The target was a peroxiredoxin from the TACK group of archaea.

Target sequence: MKQCEQERVAIIINSTSYDRVDYALTIASTSAALGKEVHVLFTYGAIHRLLKGKADEIGEETNPWIRETFTKQLEKGFPKISEKLINLKKFDGKIYACVAAMALHNIIKDELVDEVNNVTGIAAFLEAAEGASMTLYV

Starting minibinder sequence: NDSEEERMMRIMIKIARNVAKFVLKERGIEPTDENMLRALKDPESRRRVKKELKKAFYLNHINGDDQIDEVLERLEEELQ

All structures and outcomes described here were predicted by computation and judged at the binding interface, not measured.

The first mutant changed binder Ile11 to Trp and Asn18 to Thr, both in helix 1. Ile11 had grazed target Leu34, while Asn18 had hydrogen-bonded to the backbone of target Ala33 and rested on target Phe91. Computed binding stayed about level, so the starting design remained the incumbent, the best design so far. Trp11 packed against Leu34, and Thr18 kept both of the asparagine's contacts, its hydroxyl apparently an adequate substitute for the amide.

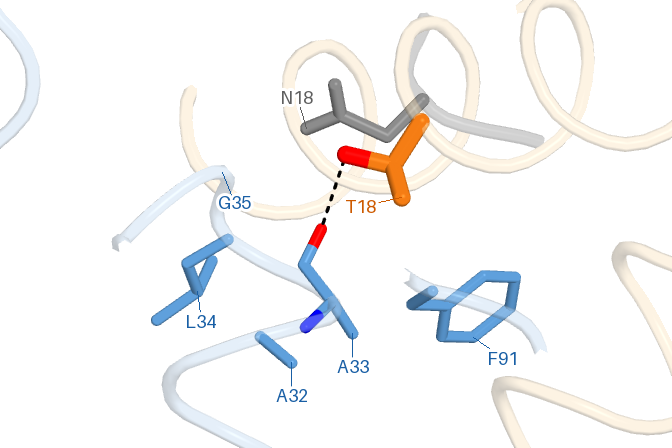
Asn18 to Thr beside target Ala33, Leu34 and Phe91, with the old side chain gray, the new one orange and the target's residues blue. The close-ups each come from a single predicted structure, whose polar contacts are dashed; the text goes by what most predictions agree on, which may be fewer bonds.

Binder Asn18 to Val was paired with Glu52 to Asp in helix 3, where the glutamate had formed a salt bridge with target Lys90. This mutant was expected to be a weaker binder. Asp52 preserved the bridge, and Val18 lay against target Ala33 and Phe91. Valine resembles threonine in shape but cannot hydrogen-bond, so losing the link to the Ala33 backbone may have contributed.

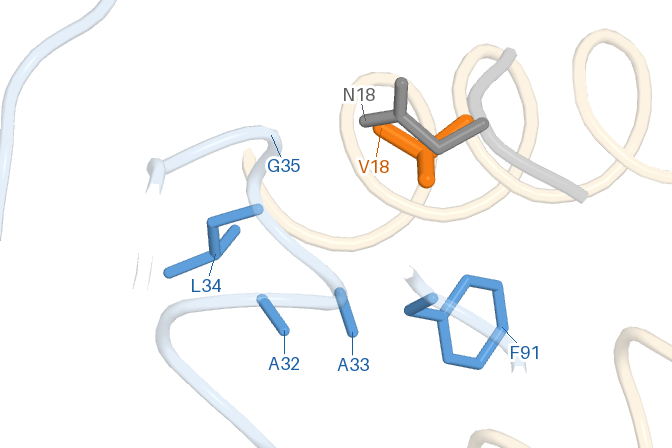
Asn18 to Val near target Ala33, Leu34 and Phe91.

Next came Ile11 to Arg and Val19 to Phe, at binder positions that had touched target Leu34 lightly and packed on target Phe91, respectively. Computed binding went down, and no reliable binding arrangement emerged. With no contacts to inspect, the cause was uncertain: the ring may have crowded Phe91, or the charge may have suited a leucine neighbor poorly.

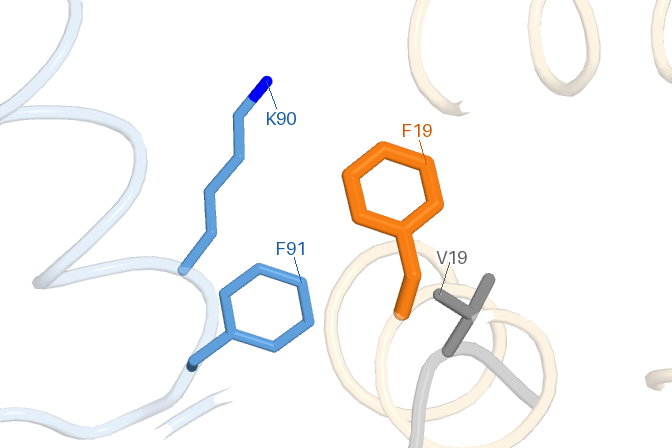
Val19 to Phe near target Lys90 and Phe91.

Another mutant combined binder Ile11 to Phe, at the edge of target Leu34, with Asn60 to Thr in helix 3. Asn60 had hydrogen-bonded to target Ser29, Thr30 and Asn87, as well as the Thr30 backbone. The modelled interface deteriorated. Thr60 still packed on Ser29 and Thr30 but made none of those bonds. That loss probably outweighed the packing of Phe11 on Leu34 and new contacts between binder Tyr58 and target Phe78.

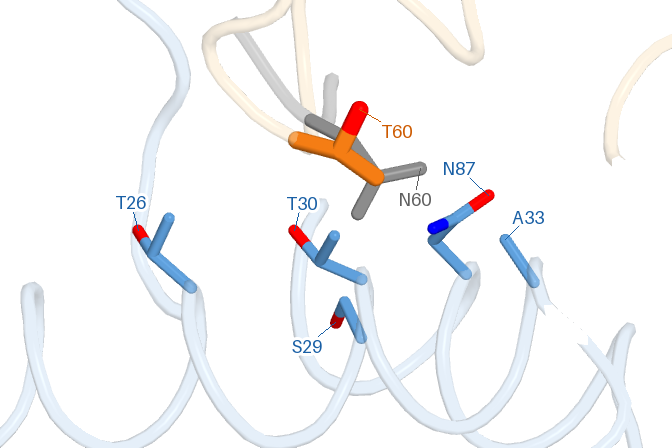
Asn60 to Thr among target Ser29, Thr30 and Asn87.

Binder Glu52 to Asp and Asn60 to Asp altered the partner of target Lys90 and the center of the hydrogen-bond network around target Thr30. The pair was predicted to weaken binding greatly, and the binder could not be placed with confidence. Asp52 had kept its salt bridge earlier, making Asp60 the likelier culprit. Aspartate cannot donate hydrogen bonds as asparagine does, and it would bring a charge into a closely packed site.

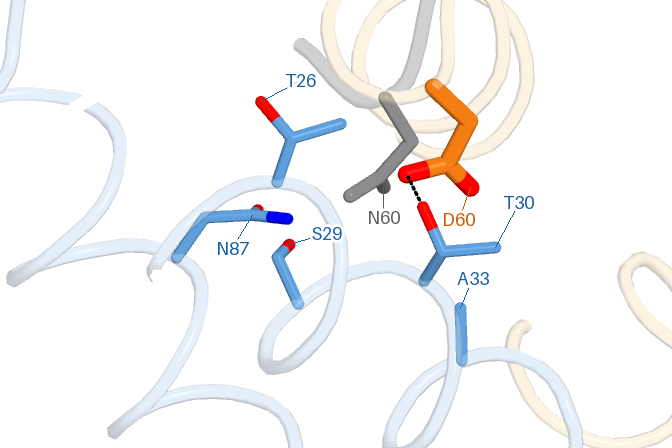
Asn60 to Asp among target Ser29, Thr30 and Asn87.

Binder Val19 to Ala and Leu59 to Val shortened two hydrophobic side chains. Val19 had rested on target Phe91, and Leu59, in helix 3, on target Pro79, Glu83 and Asn87. This mutant was expected to be a much stronger binder and became the incumbent, carrying both mutations forward. Ala19 only brushed Phe91, Val59 packed on target Glu83, Lys84 and Asn87, and binder Tyr58 gained a hydrogen bond to Glu83. Smaller side chains may have let the helices settle better against the target, though neither mutation was tested alone.

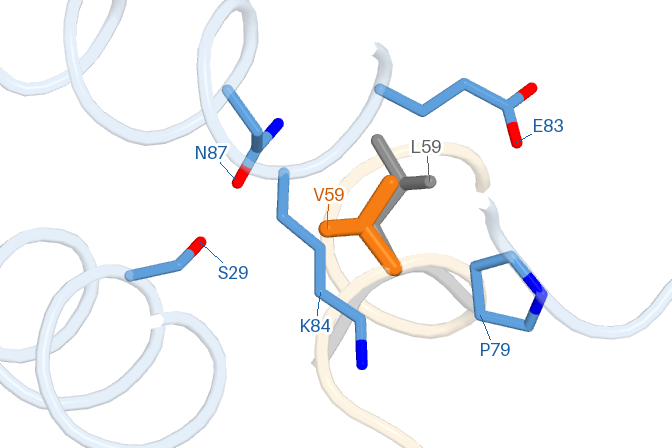
Leu59 to Val beside target Pro79, Glu83, Lys84 and Asn87.

On this new background, binder Lys14 to Glu reversed the charge of a helix 1 residue lying against target Leu34. Val59 to Leu restored the longer side chain beside target Glu83, Lys84 and Asn87. Computed binding fell sharply, leaving no dependable model of the complex. Leucine may have undone part of the earlier gain, but it had been compatible with a bound structure in the starting design, so Glu14 may also have hurt.

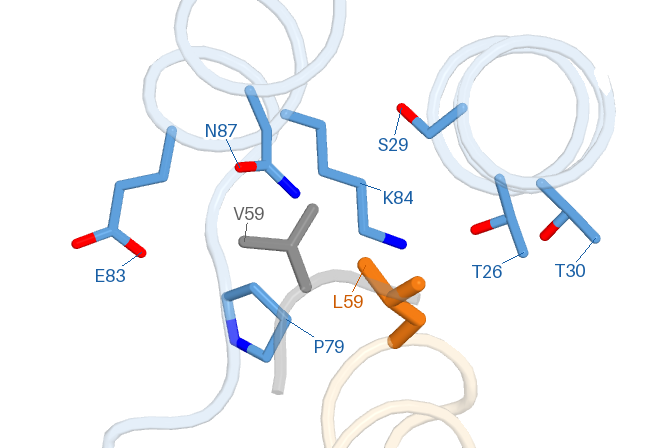
Val59 to Leu near target Pro79, Glu83, Lys84 and Asn87.

Binder Ala56 to Ile enlarged a helix 3 residue facing target Phe91, while Val59 to Thr added a hydroxyl where valine had met target Glu83, Lys84 and Asn87. The mutations were expected to reduce affinity. Ile56 still packed on Phe91, but Thr59 no longer reached Glu83. Binder Ile11 also lost its contact with target Leu34, and binder Asn60 its bond to Asn87, suggesting that the added bulk or polarity had disturbed the fit.

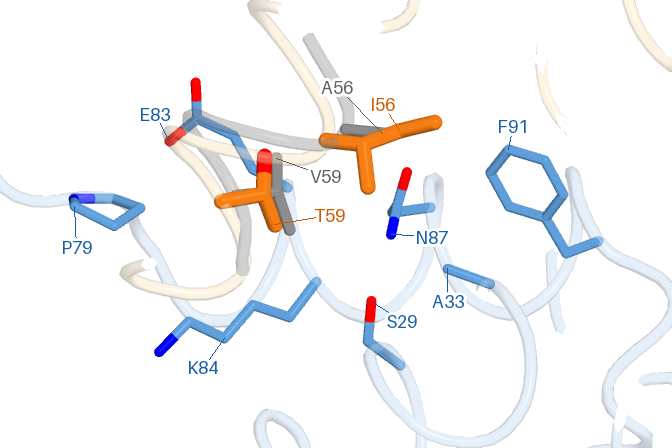
Val59 to Thr and Ala56 to Ile near target Glu83, Lys84, Asn87 and Phe91.

In helix 1 of the binder, Ile11 to Lys and Ala19 to Asn replaced a residue packed on target Leu34 and one just touching target Phe91. The result was predicted to be a far weaker binder. Yet Lys11 kept the Leu34 contact, and Asn19 packed on Phe91 and hydrogen-bonded to target Lys90. The contacts did not explain the drop, although placing polar groups against hydrophobic surfaces could have carried a cost.

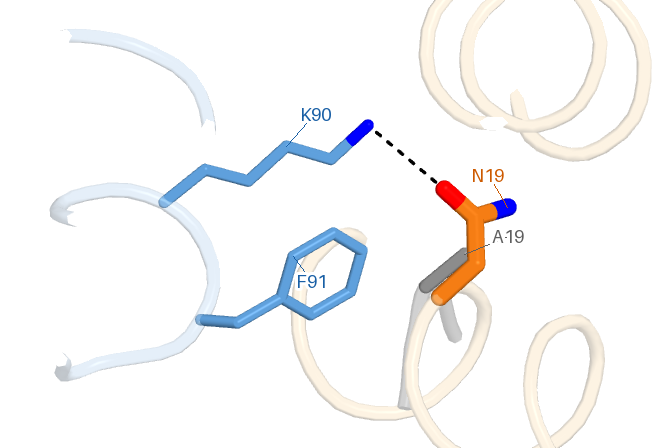
Ala19 to Asn near target Lys90 and Phe91.

Binder Tyr58 to Gln and Asn60 to Gln were tried together. Tyr58, in helix 3, had packed on target Pro79 and hydrogen-bonded to target Glu83 and the Gly77 backbone; Asn60 had bonded to target Ser29, Thr30 and Asn87. Computed binding declined. Gln58 merely skimmed Gly77 and Pro79, and Gln60 bonded only to Asn87 while still packing on Thr30. Glutamine seemed a poor match for both the broad ring and the shorter amide.

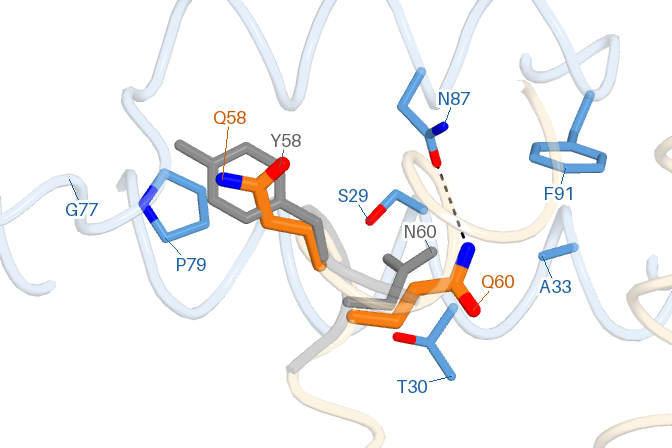
Asn60 to Gln and Tyr58 to Gln near target Ser29, Thr30, Gly77, Pro79 and Asn87.

Binder Ile15 to Val trimmed a helix 1 side chain seated on target Ala33 and Leu34, and Ala19 to Tyr put a ring next to target Phe91. The modelled interface deteriorated severely, with no trustworthy placement of the binder. As in the mutant carrying Phe19, an aromatic ring may have been too large here, although the smaller Val15 could have shared the blame.

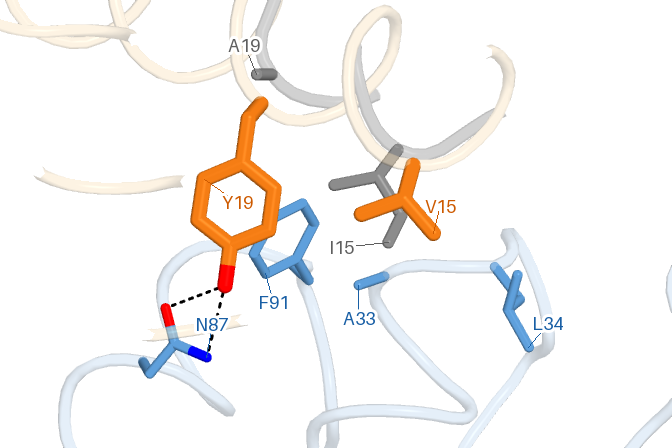
Ile15 to Val and Ala19 to Tyr near target Ala33, Leu34 and Phe91.

Binder Asn60 to Ser shortened the hydrogen-bonding partner of target Ser29, Thr30 and Asn87. It came with Asp69 to Glu in helix 4, which had made no lasting target contact. Predicted affinity was essentially unchanged, and the incumbent stood. Ser60 kept packing and a hydrogen bond with Thr30, Glu69 made no stable contact either, and binder His61 lost its bond to target Lys84. The full network thus looked dispensable, perhaps provided a small polar residue still bonded to Thr30.

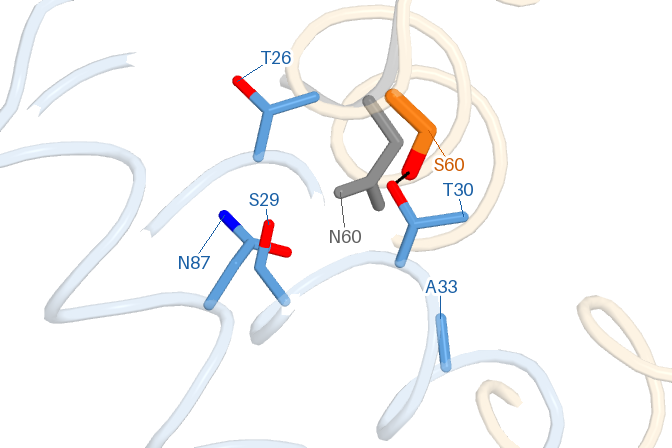
Asn60 to Ser among target Ser29, Thr30 and Asn87.

Binder Ala56 to Met lengthened a residue packed on target Phe91. Alongside it, Tyr58 to Phe removed the hydroxyl from a side chain that had engaged target Gly77, Pro79 and Glu83. These mutations were expected to reduce affinity substantially, and the prediction settled on no convincing complex. Phenylalanine cannot make the tyrosine's side-chain hydrogen bonds, and methionine may have been too bulky beside Phe91; the two effects could not be separated.

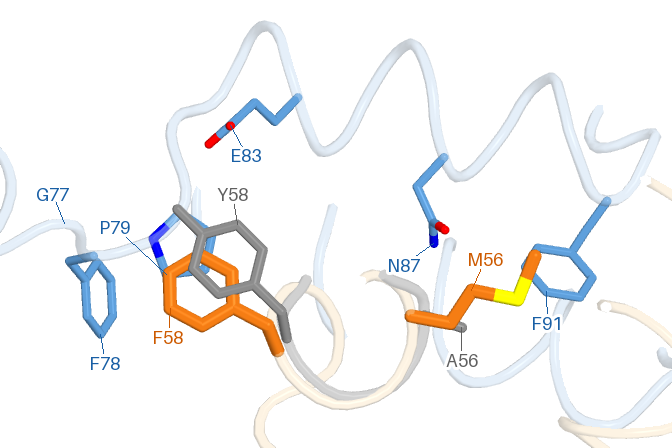
Tyr58 to Phe and Ala56 to Met near target Gly77, Pro79, Glu83 and Phe91.

Binder Ile15 to Glu put a charge where isoleucine had covered target Ala33 and Leu34, and Val59 to Thr revisited the contact with target Glu83, Lys84 and Asn87. Computed binding dropped steeply, and the binder's position became uncertain. Thr59 had previously allowed a bound structure, so suspicion fell mainly on Glu15, whose carboxylate would be poorly accommodated on that nonpolar patch.

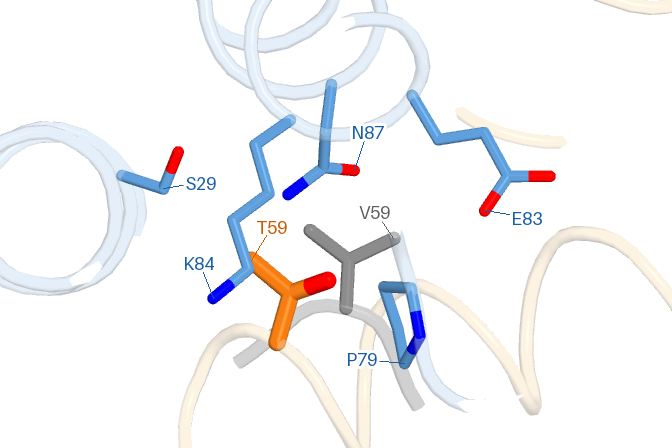
Val59 to Thr near target Glu83, Lys84 and Asn87.

Binder Glu52 to Lys and Asn60 to Phe replaced the salt-bridge partner of target Lys90 and the amide bonded to target Ser29, Thr30 and Asn87. A much weaker binder was predicted, without a credible bound structure. Either mutation could have been responsible: Lys52 would face a like charge, and Phe60 would push a large nonpolar ring into a polar site.

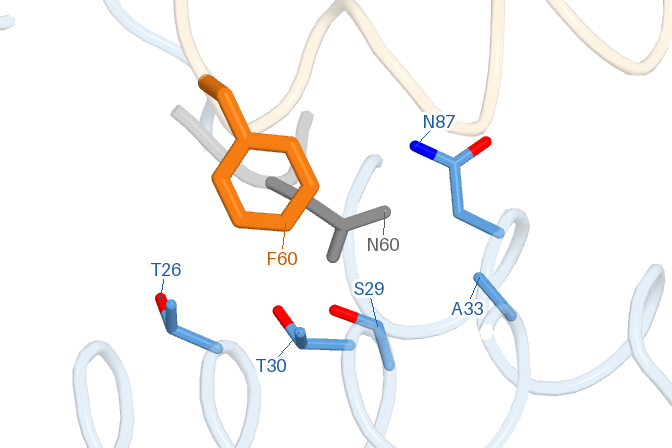
Asn60 to Phe among target Ser29, Thr30 and Asn87.

Binder Ile11 to Leu, against target Leu34, accompanied Asn18 to Tyr, at the position touching target Phe91 and the Ala33 backbone. The pair was predicted to weaken binding markedly, and no well-defined complex resulted. Leucine was the more conservative substitution, so the likelier problem was a rigid tyrosine ring that could not fit where the asparagine had bonded.

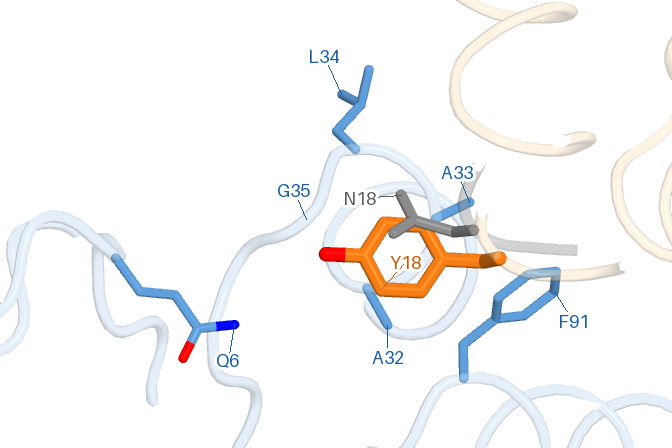
Asn18 to Tyr near target Ala33, Leu34 and Phe91.

Binder Ile15 to Val returned with Asn18 to Arg, changing the residues that had packed on target Ala33 and Leu34 and bonded to the Ala33 backbone. Computed binding went down. Arg18 formed a salt bridge with target Asp92 and hydrogen bonds to the backbone of target Ala32 and Phe91, but the Ala33 bond was gone. Val15 no longer reached Leu34, and binder His61 lost its bond to target Lys84. The new polar contacts apparently did not make up for those losses.

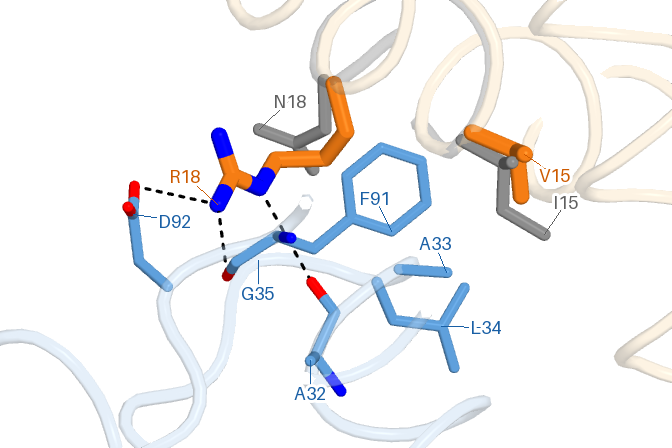
Asn18 to Arg and Ile15 to Val near target Ala32, Ala33, Leu34, Phe91 and Asp92.

Binder Ile11 to Ala cut back a side chain packed on target Leu34, and Lys55 to Phe replaced a helix 3 lysine that had sat close to target Lys90. The modelled interface improved, and this mutant became the incumbent. Phe55 packed on target Asn87, Ala11 only grazed Leu34, and binder Ala19 now packed on target Phe91. Exchanging charge repulsion for packing was a plausible reason, though a contribution from Ala11 could not be excluded.

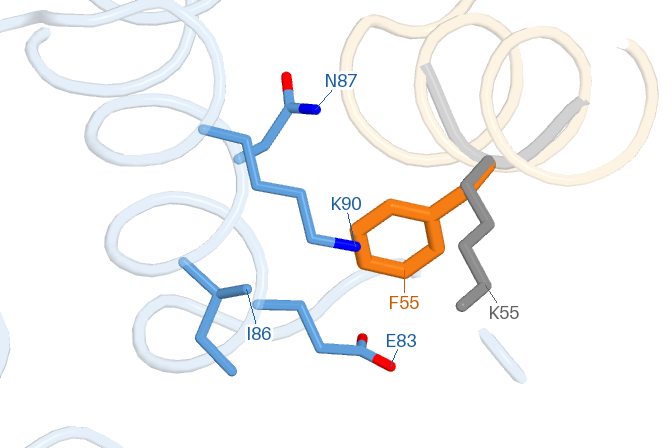
Lys55 to Phe near target Glu83, Ile86, Asn87 and Lys90.

That mutant was the best design overall. It carried Ile11 to Ala, Val19 to Ala, Lys55 to Phe and Leu59 to Val, and was expected to be a much stronger binder than the starting design, with a confidently modelled interface.

Final sequence: NDSEEERMMRAMIKIARNAAKFVLKERGIEPTDENMLRALKDPESRRRVKKELKFAFYVNHINGDDQIDEVLERLEEELQ

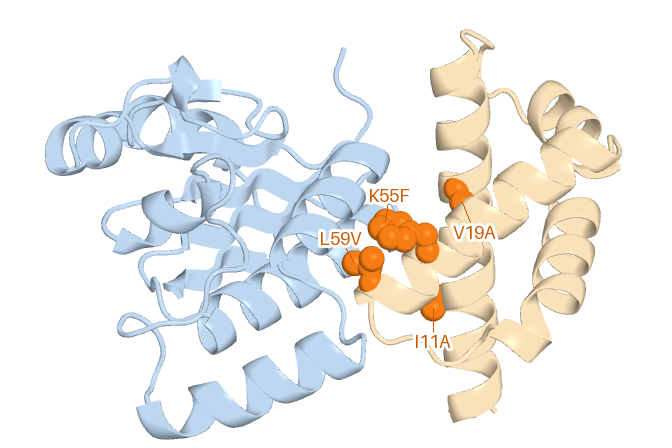
The whole final complex, with the target pale blue, the binder pale orange and the side chains that differ from the start shown as orange spheres.

With the caution that mutations always came in pairs, the predictions favored a binder that covered target Ala33, Leu34 and Phe91 without crowding them. That meant isoleucine at binder position 15, alanine at 19 and 56, and asparagine or threonine at 18 to bond with the Ala33 backbone. Position 11 appeared to need no bulk.

Along helix 3, they favored a compact valine at 59 against target Glu83, Lys84 and Asn87, and tyrosine at 58 to reach target Gly77, Pro79 and Glu83. Position 60 suited asparagine or serine bonded to target Thr30. Near target Lys90, the preferred pattern was an acidic residue at 52 and phenylalanine rather than lysine at 55. Binder Lys14, Phe22, Lys25 and His61 completed the interface, contacting target Leu34, Lys90, Asp92 and Lys84, respectively, though only Lys14 was ever varied.

The predictions argued against aromatic rings at binder positions 18, 19 and 60, larger residues at 19 and 56, acidic residues at 14, 15 and 60, and positive charge facing target Lys90.